The target was adenylylsulfate kinase from Bacilli, an enzyme of sulfate assimilation. The site was a largely helical surface with a hydrophobic centre and acidic loops at its edge, and the starting design was a 67-residue minibinder of three helices.

Target sequence: MAKILGGSVLKTKVIVISGVTASGKTTLINALSDTVENAYVLSFDDYSIDALPSAPSHAFLLKNFNVAVNLFDITQLMKDFFSVNAQGKFNYIFIDFPFGYLHDDLKPFIDIVIYLKTPLDVCFARQVIRDYSYSQGESIIKWAHNYLNNVRPLFIEHEKNVSASSDYLLDGTHSVDEQIQKLKKLKVI

Starting binder: QEEERRERLLERLRKLYENGRIDEDLFNFLSDRLDDDGFLETEEVLARIERFIERLEEEEEERRRRQ

Computed backbone of the complex, before any changes:
């Protein structure tokens, strides 16, 4: 419920963008923020949550993804989320959050989860181009081994669990403009 | 029982505010959601606000131990 203050009520729409690394989330969120009025952006990555002692192991994420996700301590993200909401200034809060509806602490505050679905070979190629354009070939090969052995299996598990509960899927190979037009047709924005 | 739970959560939230852990705007925002006005709060939302309060209290306790 929004309280009436001075005859005007602002209700903030909370939209989570989920997807794997290099799926295109940052580009989409920046474009969304430029398209709508009075948006605030929060990002899971800004809080170093995966470095906290409570963070689940890679193995536990593979074994029981939904339970493991809830071990991430997102308290500082929640504090900023509540503080931004308390300001009452924003039409939208866009959250770059990898787990969609799966984290119980954020779940009841989310209006819409959008999953940016990008083929994992495209995500791999994009990450090489972004992060390794000036790297030695040995570094790229080493990272490719890590991708195949560790990163890709987790991305498969992530897509399986997070996209299944998401409200809308977007094709991460489409242009950002096409993605935004789809969201407008769906009345997300 | 539910009213008593919300009253205790409000008291805990007020202590966090008095100790400077949250500012006035955040205190008012969460207090409004904990009040029994019937518009805002499912059990799920209340449980998550309660979890948030618990974690801030744990952070405060850890800060005191760092001395």
């Amino acid at each position: 419920m929004a309280k009436i203050l001075g005859g005007s009520v602002l209700k903030t729409k909370v939209i989570v963008i989920s997807g794997v690394t290099a799926s295109g989330k940052t580009t989409l969120i920046n474009a969304l923020s430029d398209t709508v009025e009075n948006a605030y952006v929060l990002s899971f990555d800004d809080y170093s949550i995966d470095a906290l002692p409570s963070a689940p192991s890679h193995a536990f994420l593979l074994k029981n993804f939904n339970v493991a996700v809830n071990l991430f301590d997102i308290t500082q993200l929640m504090k900023d989320f509540f503080s931004v909401n308390a300001q009452g200034k924003f039409n939208y809060i866009f959250i770059d959050f990898p787990f969609g509806y799966l984290h119980d602490d954020l779940k009841p505050f989310i209006d819409i989860v959008i999953y940016l679905k990008t083929p994992l070979d495209v995500c791999f190629a994009r990450q090489v181009i972004r992060d390794y354009s000036y790297s030695q070939g040995e570094s790229i090969i080493k990272w490719a081994h890590n991708y195949l052995n560790n990163v890709r299996p987790l991305f498969i598990e992530h897509e399986k669990n997070v996209s299944a509960s998401s409200d809308y899927l977007l094709d991460g190979t489409h242009s950002v403009d096409e993605q935004i037009q789809k969201l407008k047709k769906l009345k997300v924005i | 029982q539910e009213e008593e739970r919300r009253e205790r959560l409000l008291e805990r939230l007020r202590k966090l505010y008095e100790n400077g852990r949250i500012d006035e705007d955040l205190f008012n925002f969460l207090s409004d959601r904990l009040d029994d006005d019937g518009f805002l709060e499912t059990e799920e939302v209340l449980a998550r606000i309660e979890r948030f309060i618990e974690r801030l209290e744990e952070e405060e306790e850890e800060r005191r131990r760092r001395q």

Every structure and binding outcome described here came from prediction, and nothing was measured.

On the target, a helix running through Thr75, Met78, Lys79, Phe82 and Ala86 lay beside Pro108 and Phe109, with Asp73, Asp104 and Asp105 in neighbouring loops. The binder's second helix gathered Leu26, Phe29 and Leu30 around target Phe82, while its third helix stretched across the site from Pro108 to Gln76. Each round tested one substitution on the incumbent, the best design up to that point.

Round 1 swapped in Phe52→Leu, and the design ended up a weaker predicted binder. In the third helix, Phe52 had rested against target Thr75, Met78, Lys79 and Phe82. With leucine, the binder could not be placed reliably, suggesting that a smaller hydrophobic group could not stand in for the broad ring. The starting design stayed.

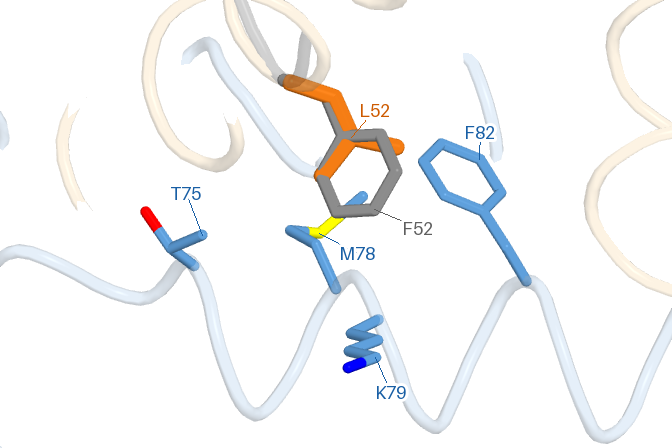
Phe52→Leu overlaid on the earlier pose, with the old side chain gray, the new one orange, and target Thr75, Met78, Lys79 and Phe82 blue. In every panel, a dashed line is a polar contact in that particular model; only those that persist from model to model count as bonds in the text.

In round 2, the model said Glu44→Tyr weakened the interface, and it was dropped. Glu44, in the binder's third helix, had lain against target Pro108. The variant had no dependable docking arrangement, so it was unclear whether the added bulk or the lost charge was responsible.

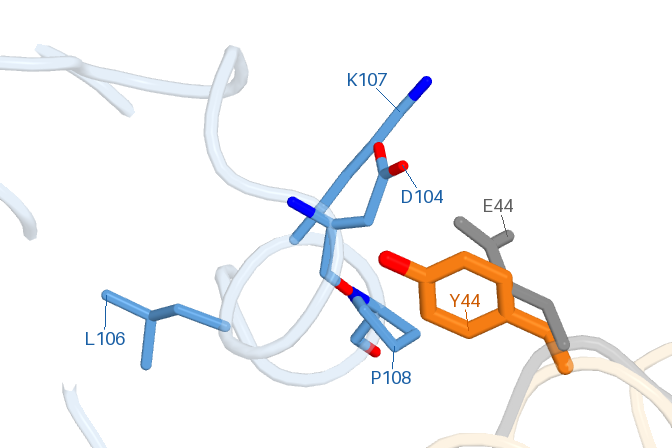
Glu44→Tyr overlaid on the earlier pose, near target Asp104, Leu106, Lys107 and Pro108.

On the prediction for round 3, Phe52→Gln would have made binding weaker. The ring's packing against the target helix gave way to an uncertain placement of the whole binder. A flexible, polar amide was probably a poor partner for target Met78 and Phe82, and phenylalanine was retained.

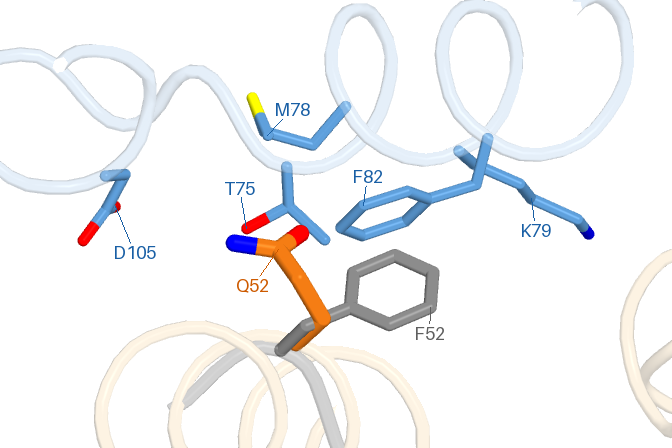
Phe52→Gln overlaid on the earlier pose, with target Thr75, Met78, Lys79, Phe82 and Asp105.

In round 4 of the screen, Asp25→Leu was predicted to strengthen binding greatly. Asp25, in the binder's second helix, had only grazed target Ala86, whereas leucine settled against both Ala86 and Gln87. A nonpolar side chain could plausibly cover the alanine methyl group and the glutamine's carbons without the cost of stripping water from a charge. This design became the incumbent.

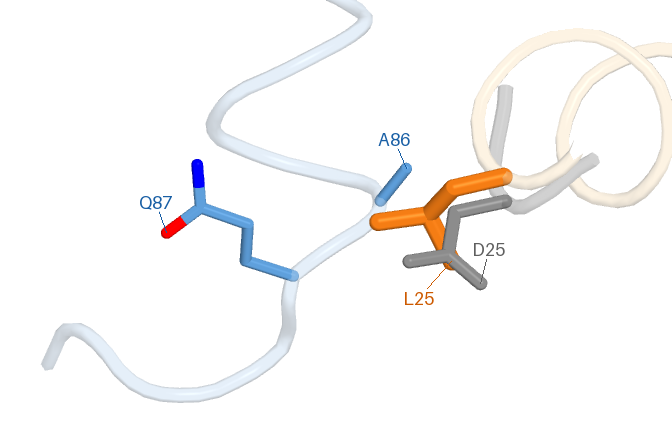
Asp25→Leu beside target Ala86 and Gln87.

As modelled in round 5, Leu30→Phe appeared to leave the binder far worse at binding the target. Leu30 had met target Phe82 from the second helix, and the variant yielded no trustworthy complex. Two aromatic rings can pack well together, but there may have been no room for another here. Leu30 stayed.

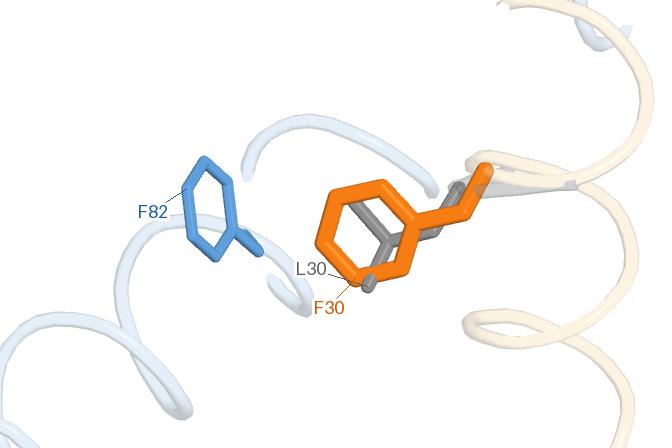
Leu30→Phe next to target Phe82.

With Leu25→Glu in round 6, the binder's predicted hold on the target loosened sharply. Glutamate still reached target Ala86 and Gln87, just as leucine had, so reach alone was not enough. Both acidic residues had now fared far worse than leucine, which pointed to a preference for nonpolar cover at this spot. Leu25 was kept.

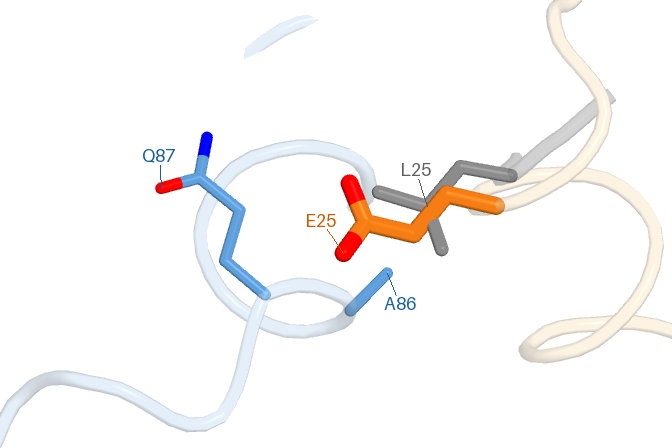
Leu25→Glu beside target Ala86 and Gln87.

Round 7 swapped in Arg55→Lys, giving a stronger predicted binder and a new incumbent. In the third helix, arginine had formed a salt bridge with target Asp73 and leaned on Thr75. Lysine kept the Thr75 contact without the bridge, and a close approach between binder Glu59 and target Asp73 also disappeared. Relief of that repulsion between two acids may have outweighed the lost ion pair.

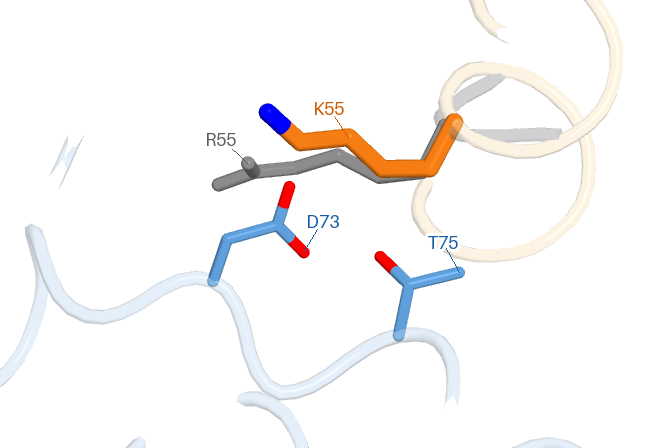
Arg55→Lys with target Asp73 and Thr75.

For round 8, the model indicated that Glu44→Met weakened the interface severely. Methionine lay against target Pro108 as glutamate had, so the contacts did not explain the loss. A more hydrophobic partner for the proline brought no evident benefit, and Glu44 remained.

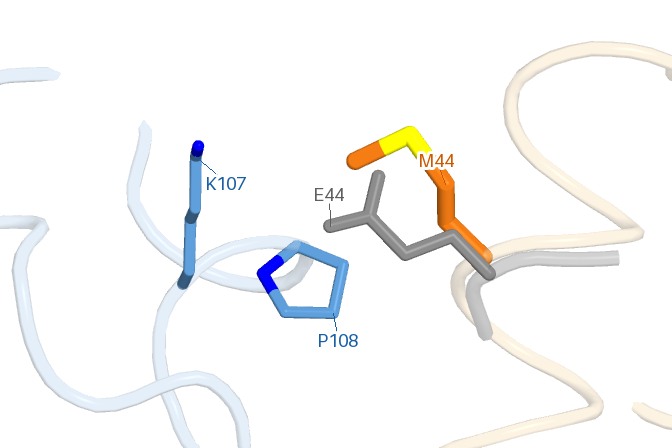
Glu44→Met near target Lys107 and Pro108.

Going by the round 9 prediction, Leu26→Val would have made binding much weaker, and it was set aside. Leu26, in the second helix, had pressed against target Phe82. Valine touched both Phe82 and Ser83, but the binder shifted and its Leu25 came away from target Ala86 and Gln87. The shorter side chain seemed to reach the target only at its neighbour's expense.

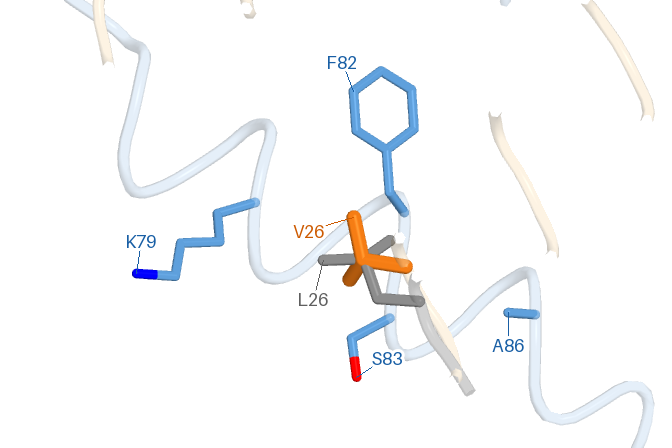
Leu26→Val among target Lys79, Phe82, Ser83 and Ala86.

When screened in round 10, Phe29→Ile was predicted to weaken binding greatly. In the incumbent, this second-helix ring had covered target Asn85 and Ala86, but with isoleucine no convincing bound arrangement emerged. A compact, branched side chain presumably could not reproduce the ring's flat surface, despite being hydrophobic. Phe29 stayed.

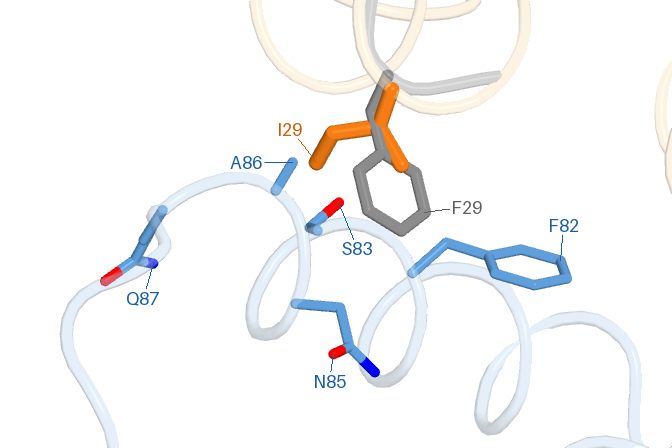
Phe29→Ile overlaid on the earlier pose, near target Phe82, Asn85, Ala86 and Gln87.

In the round 11 model, Leu26→His appeared to make the design a much poorer binder, and it was rejected. Where leucine had sat against target Phe82, histidine left the complex too uncertain to interpret. Together with the valine result, this suggested that the position depended on both leucine's shape and its nonpolar character.

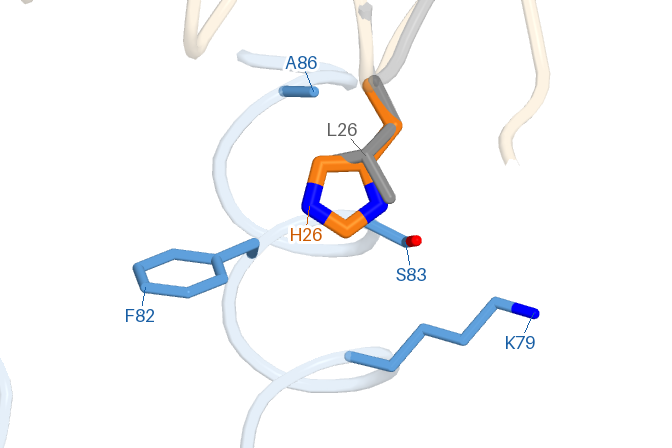
Leu26→His overlaid on the earlier pose, among target Lys79, Phe82, Ser83 and Ala86.

With Glu44→Ala in round 12, the computed hold on the target slackened greatly, so the incumbent stood. Alanine only brushed target Pro108, against which glutamate had packed. Lost contact could have contributed, although methionine had preserved that contact and also fared badly.

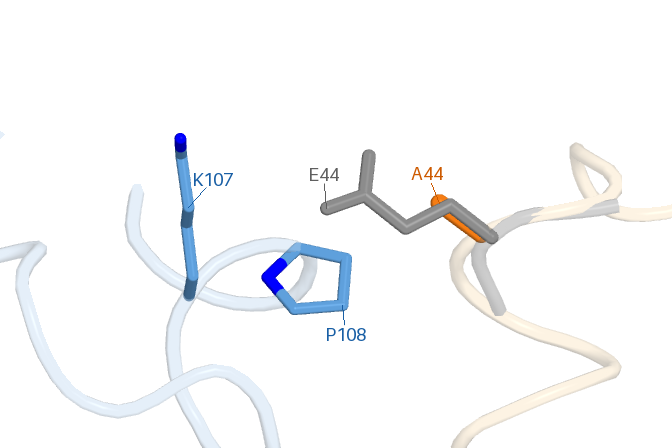
Glu44→Ala near target Lys107 and Pro108.

Swapping in Glu44→Ile in round 13 produced a far weaker predicted binder, and glutamate was again retained. Isoleucine maintained the packing against target Pro108, so the contacts offered no explanation. All four replacements had removed a negative charge. Attraction to nearby target Lys107 was one possible reason for the pattern, though no such salt bridge was seen.

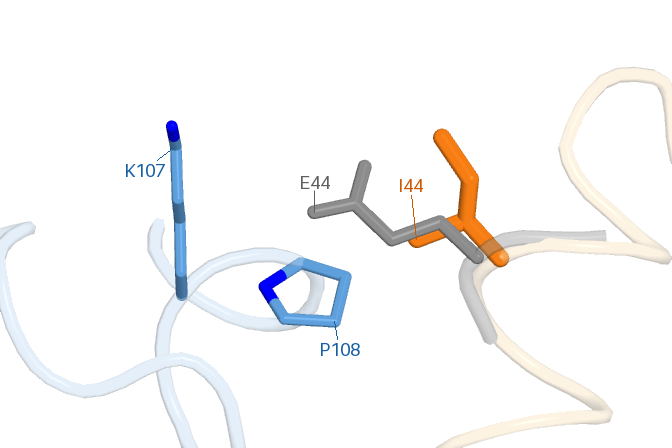
Glu44→Ile near target Lys107 and Pro108.

In round 14, the model said Phe29→Asn badly weakened the interface. The ring that had lain over target Asn85 and Ala86 was gone, and the binder's position became unreliable. Since neither a small polar residue nor isoleucine had served, broad aromatic coverage was the likely requirement. The incumbent was unchanged.

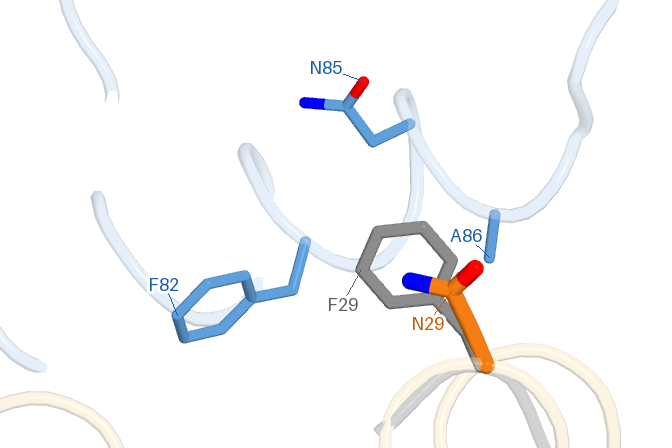
Phe29→Asn overlaid on the earlier pose, with target Phe82, Asn85 and Ala86.

On the prediction for round 15, Arg48→Ala would make binding stronger, and it was carried forward. From the third helix, Arg48 had contacted target Asp104, Asp105, Pro108 and Phe109, forming a salt bridge with Asp105. Alanine touched only Asp105 and Phe109, but binder Arg51 now rested on target Asp104 and hydrogen-bonded to its backbone. Removing one long side chain may have made room for a better placed arginine a helical turn away.

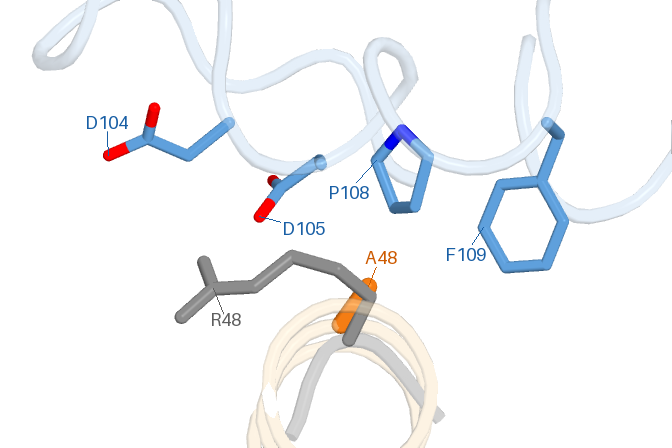
Arg48→Ala with target Asp104, Asp105, Pro108 and Phe109.

In round 16 of the screen, Phe52→Ser was predicted to weaken binding by a wide margin, and it was discarded. Serine only skimmed target Thr75, Met78 and Phe82 and no longer reached Lys79, all of which the ring had packed against. As with leucine and glutamine, the likeliest problem was too little side chain to fill this patch.

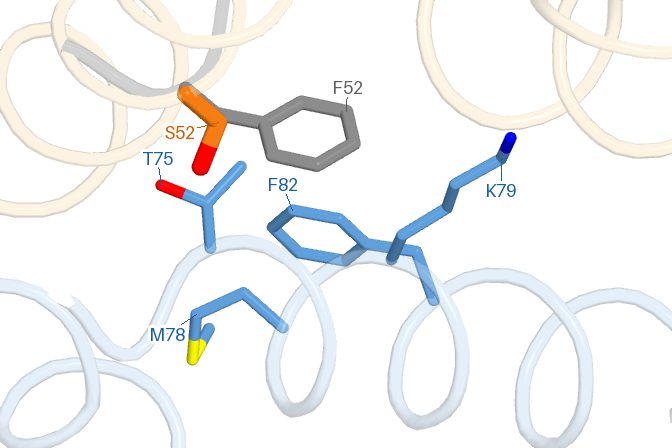
Phe52→Ser with target Thr75, Met78, Lys79 and Phe82.

As modelled in round 17, Glu2→Met appeared to leave the binder about as good at binding as before. Neither residue made any consistent contact with the target from this position in the first helix, which fitted the neutral result. The incumbent kept Glu2.

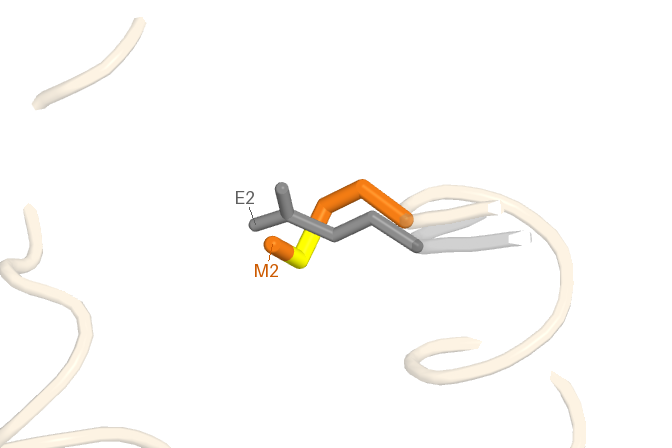
Glu2→Met, with no target residue near enough to be drawn.

With Arg33→Ile in round 18, the predicted hold on the target was essentially unchanged. Arg33, in the second helix, had made glancing contact with target Phe109, and isoleucine made similarly faint contact with target Leu5. The position seemed too peripheral for this exchange to matter, and it was not adopted.

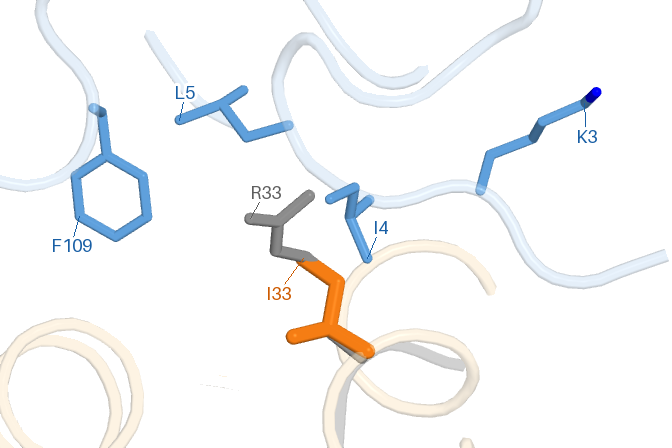
Arg33→Ile near target Lys3, Ile4, Leu5 and Phe109.

The best design overall was the incumbent from round 15, carrying Asp25→Leu + Arg48→Ala + Arg55→Lys. It was predicted to bind far better than the starting design, and its interface was modelled with confidence. In that complex, binder Arg51 also formed a salt bridge with target Asp105, and Lys55 lay against target Asp73 and Thr75.

Final binder: QEEERRERLLERLRKLYENGRIDELLFNFLSDRLDDDGFLETEEVLAAIERFIEKLEEEEEERRRRQ

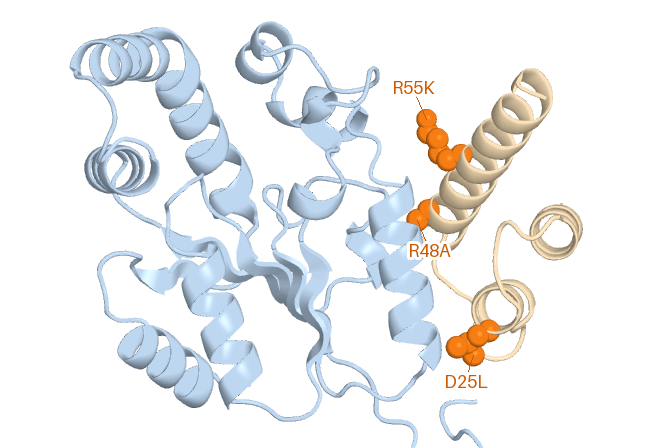
The whole final complex, with the target pale blue, the binder pale orange, and binder Leu25, Ala48 and Lys55 as orange spheres.

The predictions favored a closely fitted hydrophobic group of binder residues around target Phe82. Phe52 covered the patch from target Thr75 to Phe82, Phe29 extended over target Asn85 and Ala86, and Leu26 and Leu30 flanked the target's ring. Shape appeared to matter as much as hydrophobicity, since even nonpolar replacements lowered predicted binding at all four positions. At binder position 25, facing target Ala86 and Gln87, leucine was strongly preferred to either acid.

Along the acidic edge, the predictions favored alanine over arginine at binder position 48, with Arg51 engaging target Asp104 and Asp105, and lysine over arginine at 55. An existing salt bridge was therefore not sufficient reason to keep a residue. Glutamate remained the best residue tried at 44, beside target Pro108, for reasons the contacts left unresolved. Binder Arg21, Val45 and Glu59 contacted target Lys79, Phe109 and Gln76 respectively but were never varied, while single substitutions at 2 and 33 made little difference. On the computed evidence, the changes to avoid were shrinking the rings at 29 and 52, reshaping the leucines at 26 and 30, placing an acid at 25, and removing the one at 44.